# Designing a nanobody against a Pseudomonas ABM domain protein

The target is an ABM domain-containing protein from Pseudomonas.

Target sequence: MLKLAINTIELQAQMDDDLHMEILSLLNRIKRISPHCVKYNLTPNTSSDGWIIKFTWLDTASMRNHFSSESLQALLTLLVSRCSKLYFEETFSTLE

Starting nanobody, numbered sequentially: QVQLVESGGGSVQAGGSLRLSCAASGSTSSIKAMAWFRQAPGKGREGVAVISSSTSYADAVKGRFTISQDNAKNTLYLQMNSLKPEDTAMYYCAALNFSFFFGWDIFERTARYWGQGTQVTVSS

Modelled complex:
């Protein structure tokens, strides 16, 4: 049973088209340049301004190498400036 | 859900020492980093000490304060030595579900859990 590392960012922001595209551009860059990043998702939460970003990694080491990356720092700088709430979480998921 | 409860605050004369405790309960396995923040009357809340993959301290407290934790008891500590009147503040315990320290501002903005605070008063 394969255990994947999950990095989740829960945010609240007034998501206009420009912000949405800026976030997607940064997420795509992270996926493109990061070894062993399996996928990412940006999905609305149930609240009107709530969103969830989820990165899935093959292993914990790949996820943690991402934490020190310039691409994550760029994403966080954007989110801190535009979001009213931010929460980070590390978890695991099983592929089945 | 996680609850954080601070204790150990009180009044002490300058030069004295106090040890703050923060007991974590609930689903504590999700906690990846913990920190102490403080807020003096009429001022904004500021970071004091953080423990994650490493430890960091605010410049104002380096060499005087020591953060530590007891994982078996899910308890965070702050040993405060050589206390000054400037250290007078409400001290808060905070926790987040993320292991990397991106700085005080990001920690404060992303901390999932906060305690209610414990008052420290240092008289001259």
């Amino acid at each position: 049973m394969l255990k994947l590392a999950i990095n989740t960012i829960e945010l609240q922001a007034q998501m206009d088209d420009d912000l949405h595209m800026e976030i997607l551009s940064l997420l795509n860059r992270i996926k493109r340049i990061s070894p062993h990043c399996v996928k990412y998702n940006l999905t609305p939460n149930t609240s009107s301004d709530g969103w969830i970003i989820k990165f899935t990694w093959l292993d914990t080491a790949s996820m943690r190498n991402h934490f020190s990356s310039e691409s994550l720092q760029a994403l966080l700088t954007l989110l801190v400036s535009r979001c009213s709430k931010l929460y980070f979480e590390e978890t695991f998921s099983t592929l089945e | 859900q996680v609850q954080l409860v601070e204790s150990g605050g009180g009044s002490v004369q300058a030069g004295g020492s106090l040890r703050l405790s923060c007991a974590a309960s609930g689903s504590t396995s999700s906690i990846k980093a913990m920190a102490w923040f403080r807020q003096a009357p009429g001022k904004g809340r500021e970071g004091v000490a953080v423990i994650s993959s490493s430890t960091s301290y605010a410049d104002a407290v380096k060499g005087r304060f020591t953060i530590s934790q007891d994982n078996a008891k899910n308890t965070l500590y702050l040993q405060m030595n050589s206390l000054k009147p400037e250290d007078t503040a409400m001290y808060y315990c905070a926790a987040l579900n993320f292991s990397f320290f991106f700085g005080w501002d990001i920690f404060e903005r992303t901390a999932r859990y906060w305690g209610q605070g414990t008052q420290v008063t240092v008289s001259s």

All structures and effects here come from comparing computed models, not from measurements.

## CDR3 and the target's helices and strand

Problem: Would S99R, in the binder's CDR3 loop, help or hurt the predicted interaction?

Solution: Hurt. Serine hydrogen-bonds to target E90 through both backbone and side chain. Arginine might seem a natural partner for glutamate, but the variant cannot be placed reliably, perhaps for lack of room. The starting design remains the reference, the best so far.

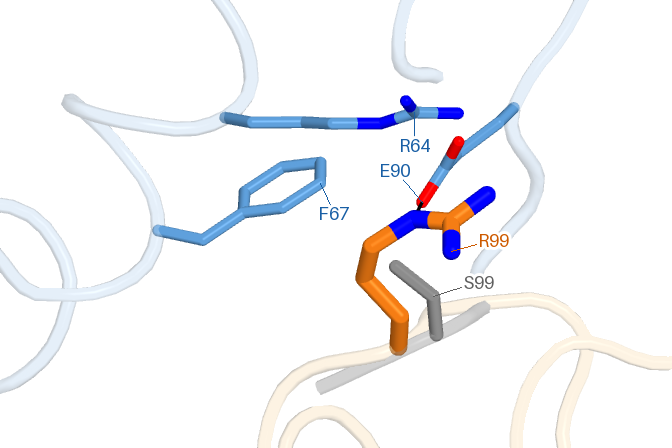
S99R beside target R64, F67 and E90, with the old side chain gray, the new one orange and the target blue. Each close-up shows one of several predicted models, with close polar atoms joined by dashes; some don't hold up in repeat predictions, and the text doesn't count them.

Problem: Is the CDR3 variant F102Y predicted to bind more strongly or more weakly than the reference?

Solution: More weakly. Phenylalanine rests against target F67, L72, L76 and F88, while tyrosine leaves the binding mode uncertain. Its hydroxyl probably suits this oily patch poorly.

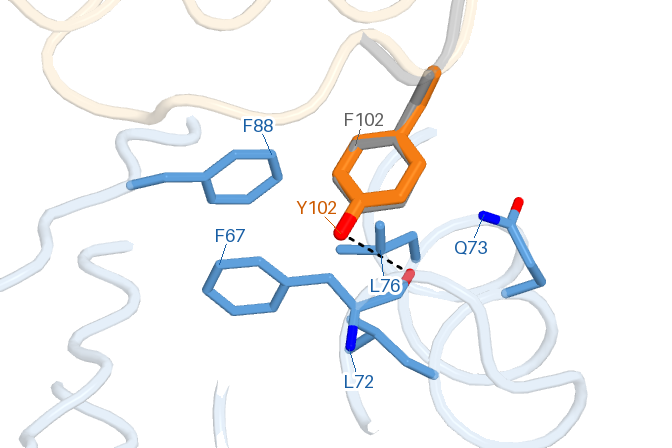
F102Y with target F67, L72, L76 and F88.

Problem: Does F98I, also in CDR3, reduce predicted affinity?

Solution: No, it seems to increase. Isoleucine keeps the contacts with target F67, F88 and E90, and binder I106 now reaches target L76. A smaller side chain may let the loop settle. F98I joins the reference.

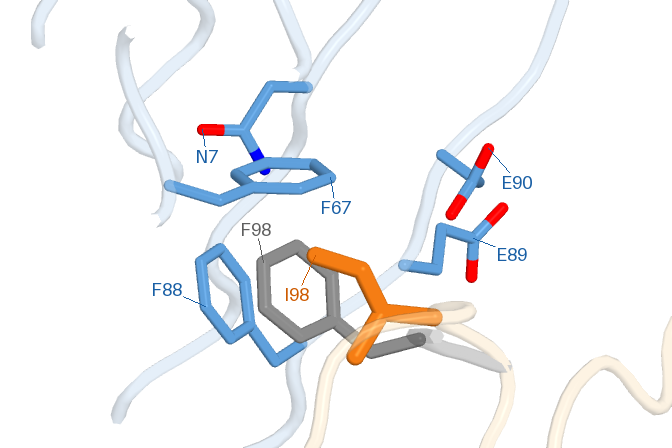
F98I with target F67, F88 and E90.

Problem: Would S99T help or hurt the modelled interaction?

Solution: Hurt. Threonine loses serine's hydrogen bonds to target E90 and only grazes that area, while binder F100 and F102 shift their contacts. Even an extra methyl group may crowd this position.

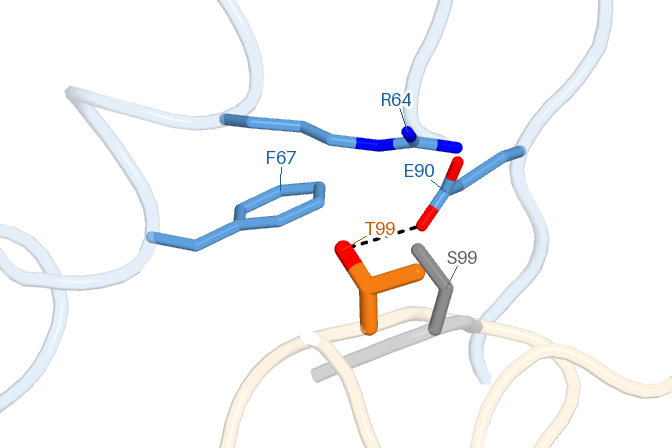
S99T with target R64, F67 and E90.

Problem: Which better describes the neighbouring F100L variant: a stronger predicted binder, or a weaker one?

Solution: A stronger one. Leucine trades target F67 and S68 for L76 and F88. Binder L96 and F102 gain contacts, while N97 and I98 lose some at target E89 and E90. Better hydrophobic packing may outweigh those losses, and F100L is kept.

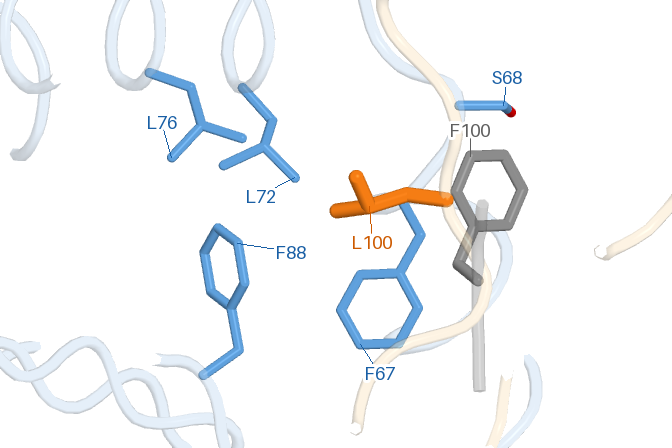
F100L with target F67, S68, L76 and F88.

## CDR1 and both sides of CDR3

Problem: Do the CDR3 mutations I98Y and R109W together reduce predicted affinity?

Solution: Yes, it seems to fall sharply. In the reference, I98 lies against target F67, F88 and E89, and R109 hydrogen-bonds to the backbone of target V80. The variant has no dependable pose. Added bulk or lost charge could be responsible, but neither mutation can be singled out.

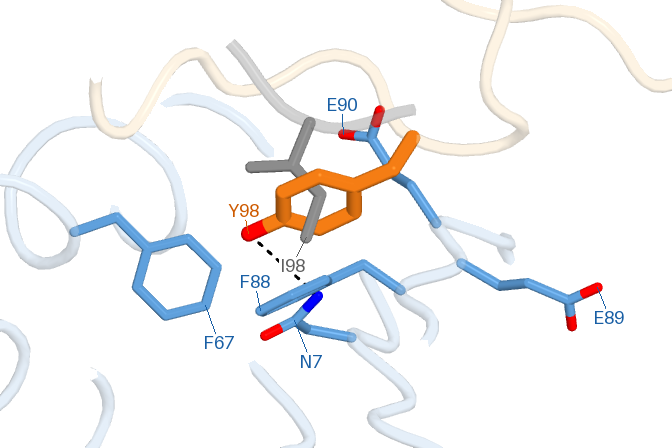
I98Y with target F67, F88 and E89.

Problem: Would K32V in CDR1, with T110M in CDR3, help or hurt predicted binding?

Solution: Hurt, badly. K32 touches target E90, near the like charge of target R64, while T110 sits on target L86 and F88. Although the pair removes that possible repulsion, no convincing complex emerges, and the two effects cannot be separated.

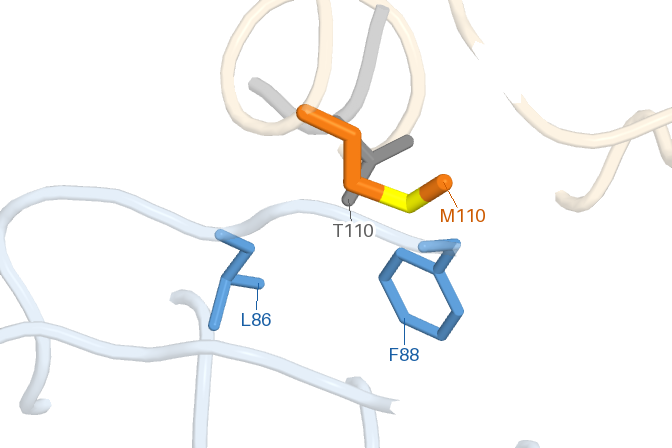
T110M with target L86 and F88.

Problem: With binder I98 and L100 in place, does F102Y give a stronger or weaker predicted binder?

Solution: A far weaker one. The reference ring now contacts target S68, L72, Q73 and L76, and tyrosine again leaves the placement unresolved. The hydroxyl appears unwelcome in either setting.

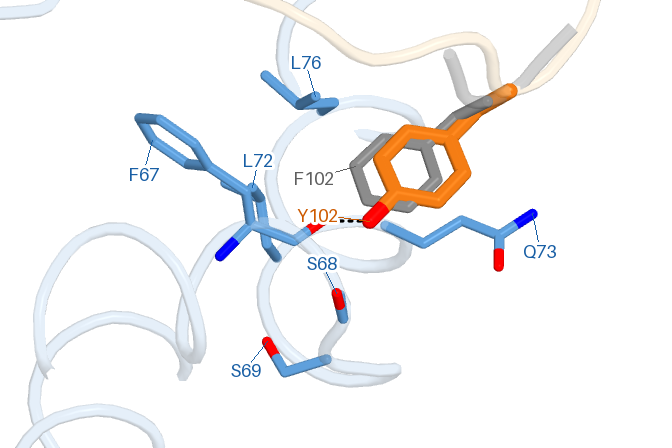
F102Y with target S68, L72, Q73 and L76.

Problem: Does N97L, in CDR3, reduce predicted affinity?

Solution: No, it seems steady. Both side chains only brush target F88, E89 and E90, so there may be little to gain or lose. The reference keeps asparagine.

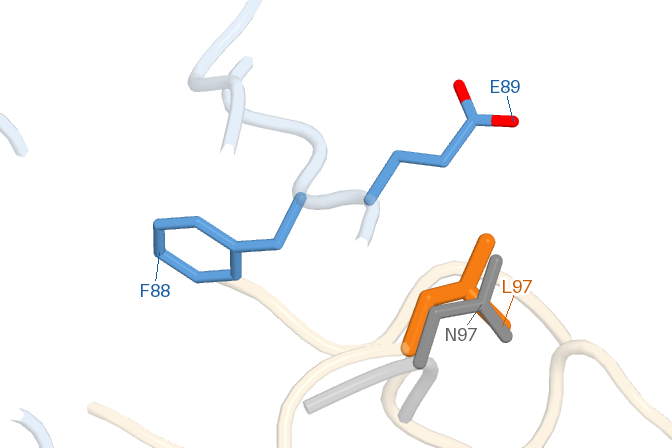
N97L with target F88 and E89.

Problem: Would R109M help or hurt the computed interaction?

Solution: Hurt, greatly. Methionine spreads over target V80 and C83 through L86, but gives up arginine's charge and its hydrogen bond to the V80 backbone. Wider packing apparently cannot compensate.

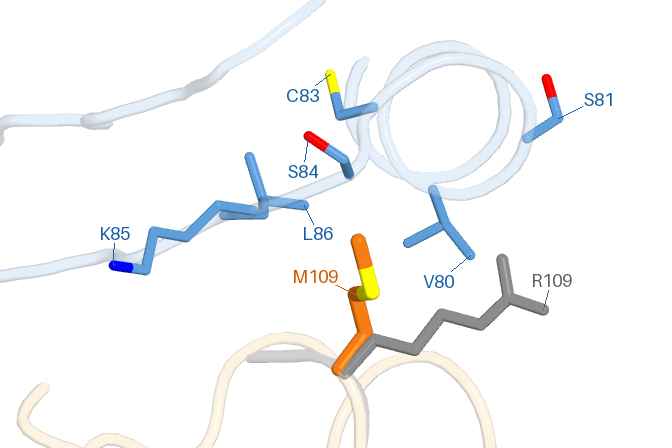
R109M with target V80, C83, S84, K85 and L86.

Problem: Should we expect I98G to bind more strongly or more weakly than the reference?

Solution: More strongly. Glycine gives up isoleucine's packing, and binder L96 and T110 lose target F88. However, binder N97 regains its contact with target E89 and its backbone hydrogen bond to E90, while binder S99 gains a hydrogen bond to target R64. Glycine's flexibility may let its neighbours line up. I98G enters the reference.

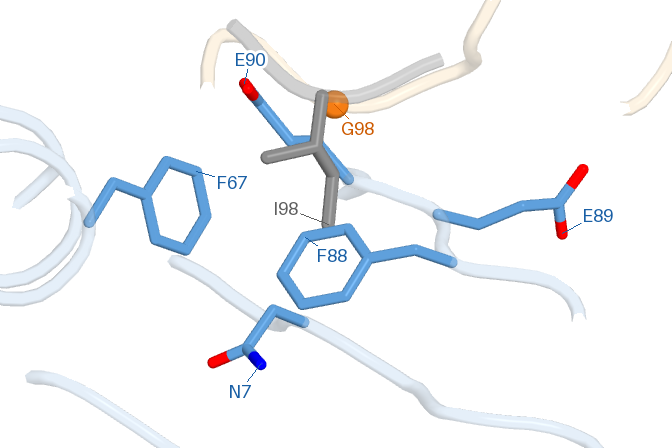
I98G with target F67, F88, E89 and E90.

## Around target E90 and V80

Problem: Does K32N reduce predicted affinity?

Solution: Yes, it seems to drop steeply. Asparagine still touches target E90, but binder S99 loses hydrogen bonds to target R64 and E90. Lysine's positive charge may help organize this polar cluster.

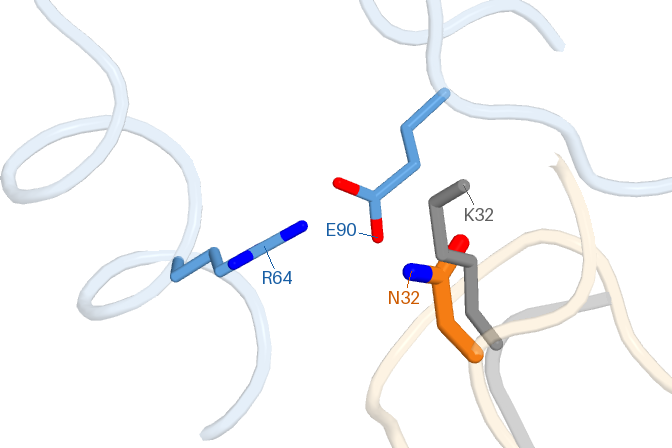
K32N with target R64 and E90.

Problem: Would R109S help or hurt the modelled interaction?

Solution: Hurt, by a wide margin. Serine still meets target V80 but loses arginine's hydrogen bonds to the V80 and C83 backbone. Like methionine, it removes a positive charge, which may be the common cause.

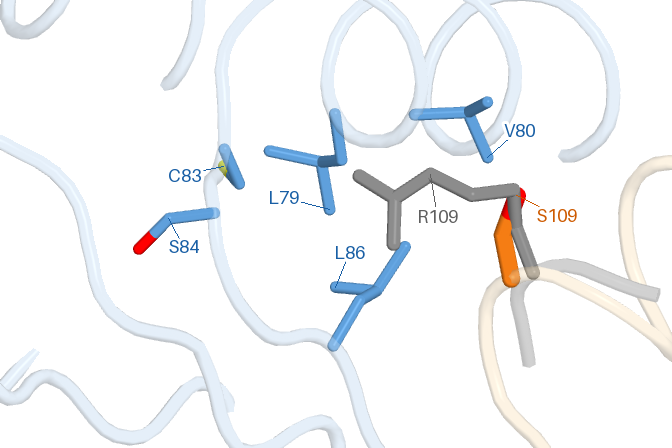
R109S with target V80 and C83.

Problem: Which better describes R109K: a stronger predicted binder, or a weaker one?

Solution: Neither; it is about equivalent. Lysine touches target V80 without arginine's hydrogen bonds, suggesting that charge matters more than those particular bonds. V80 lies at a helix's C-terminal end, where exposed carbonyls generally welcome a cation. The reference retains arginine.

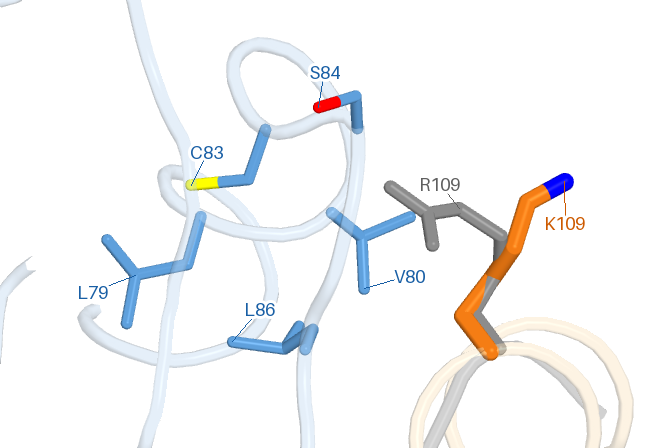
R109K with target V80 and C83.

Problem: Does N97E reduce predicted affinity?

Solution: Yes, it seems to decrease greatly. Asparagine lies against target E89 and pairs its backbone with E90, whereas the glutamate variant finds no reliable position. Since neutral leucine is tolerated in an earlier reference, repulsion from those two acids is a plausible cause.

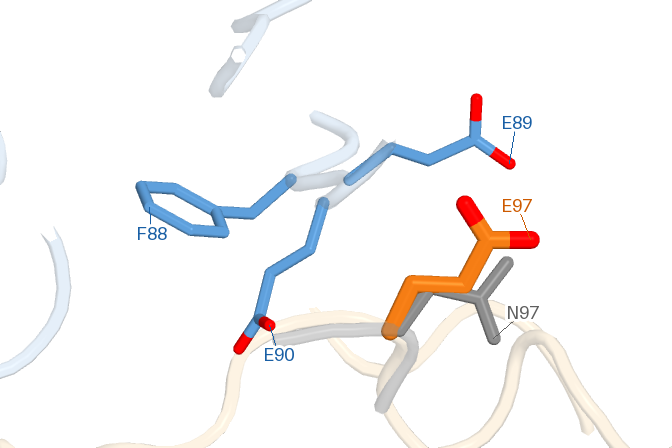
N97E, overlaid on the reference's pose, with target F88, E89 and E90.

Problem: Would G103N and D105L together, in CDR3, help or hurt predicted binding?

Solution: Help. Neither original residue holds a steady target contact. Now N103 skims target Q73 and L105 rests on target V80. The added hydrophobic contact may contribute, but the gain belongs to the pair, and both are kept.

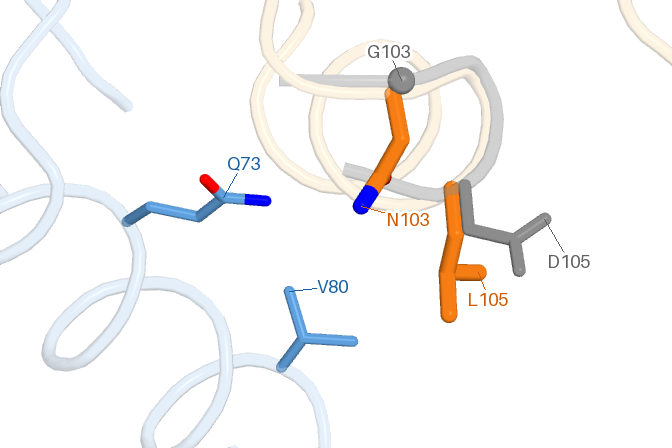
G103N and D105L with target Q73 and V80.

## What the target wants

The best design carries F98G (by way of isoleucine), F100L, G103N and D105L. It is predicted to bind far better than the start, with a confidently modelled interface.

Final sequence: QVQLVESGGGSVQAGGSLRLSCAASGSTSSIKAMAWFRQAPGKGREGVAVISSSTSYADAVKGRFTISQDNAKNTLYLQMNSLKPEDTAMYYCAALNGSLFFNWLIFERTARYWGQGTQVTVSS

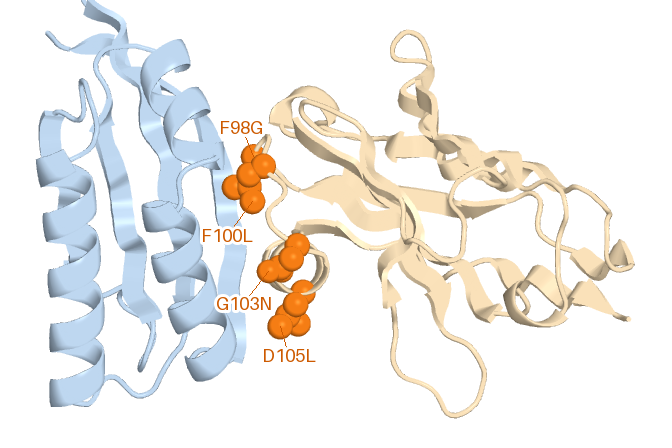
The final complex, with the target pale blue, the binder pale orange and side chains that differ from the start as orange spheres.

The predictions favor a hydrophobic centre. Binder L100 and F102 cover the target patch around F67, L72, L76 and F88, while binder L105, I106 and T110 extend the packing toward target V80 and L86.

Polar contacts flank this centre. Near target E90, the models prefer binder lysine at 32, serine at 99, a neutral residue at 97 and glycine at 98. Near target V80, they prefer arginine or lysine at binder position 109. Binder R112 forms a salt bridge with target E10, though no variant tests its importance.

The predictions argue against enlarging binder S99, adding a hydroxyl to F102, placing glutamate at 97, or removing the positive charge at 32 or 109.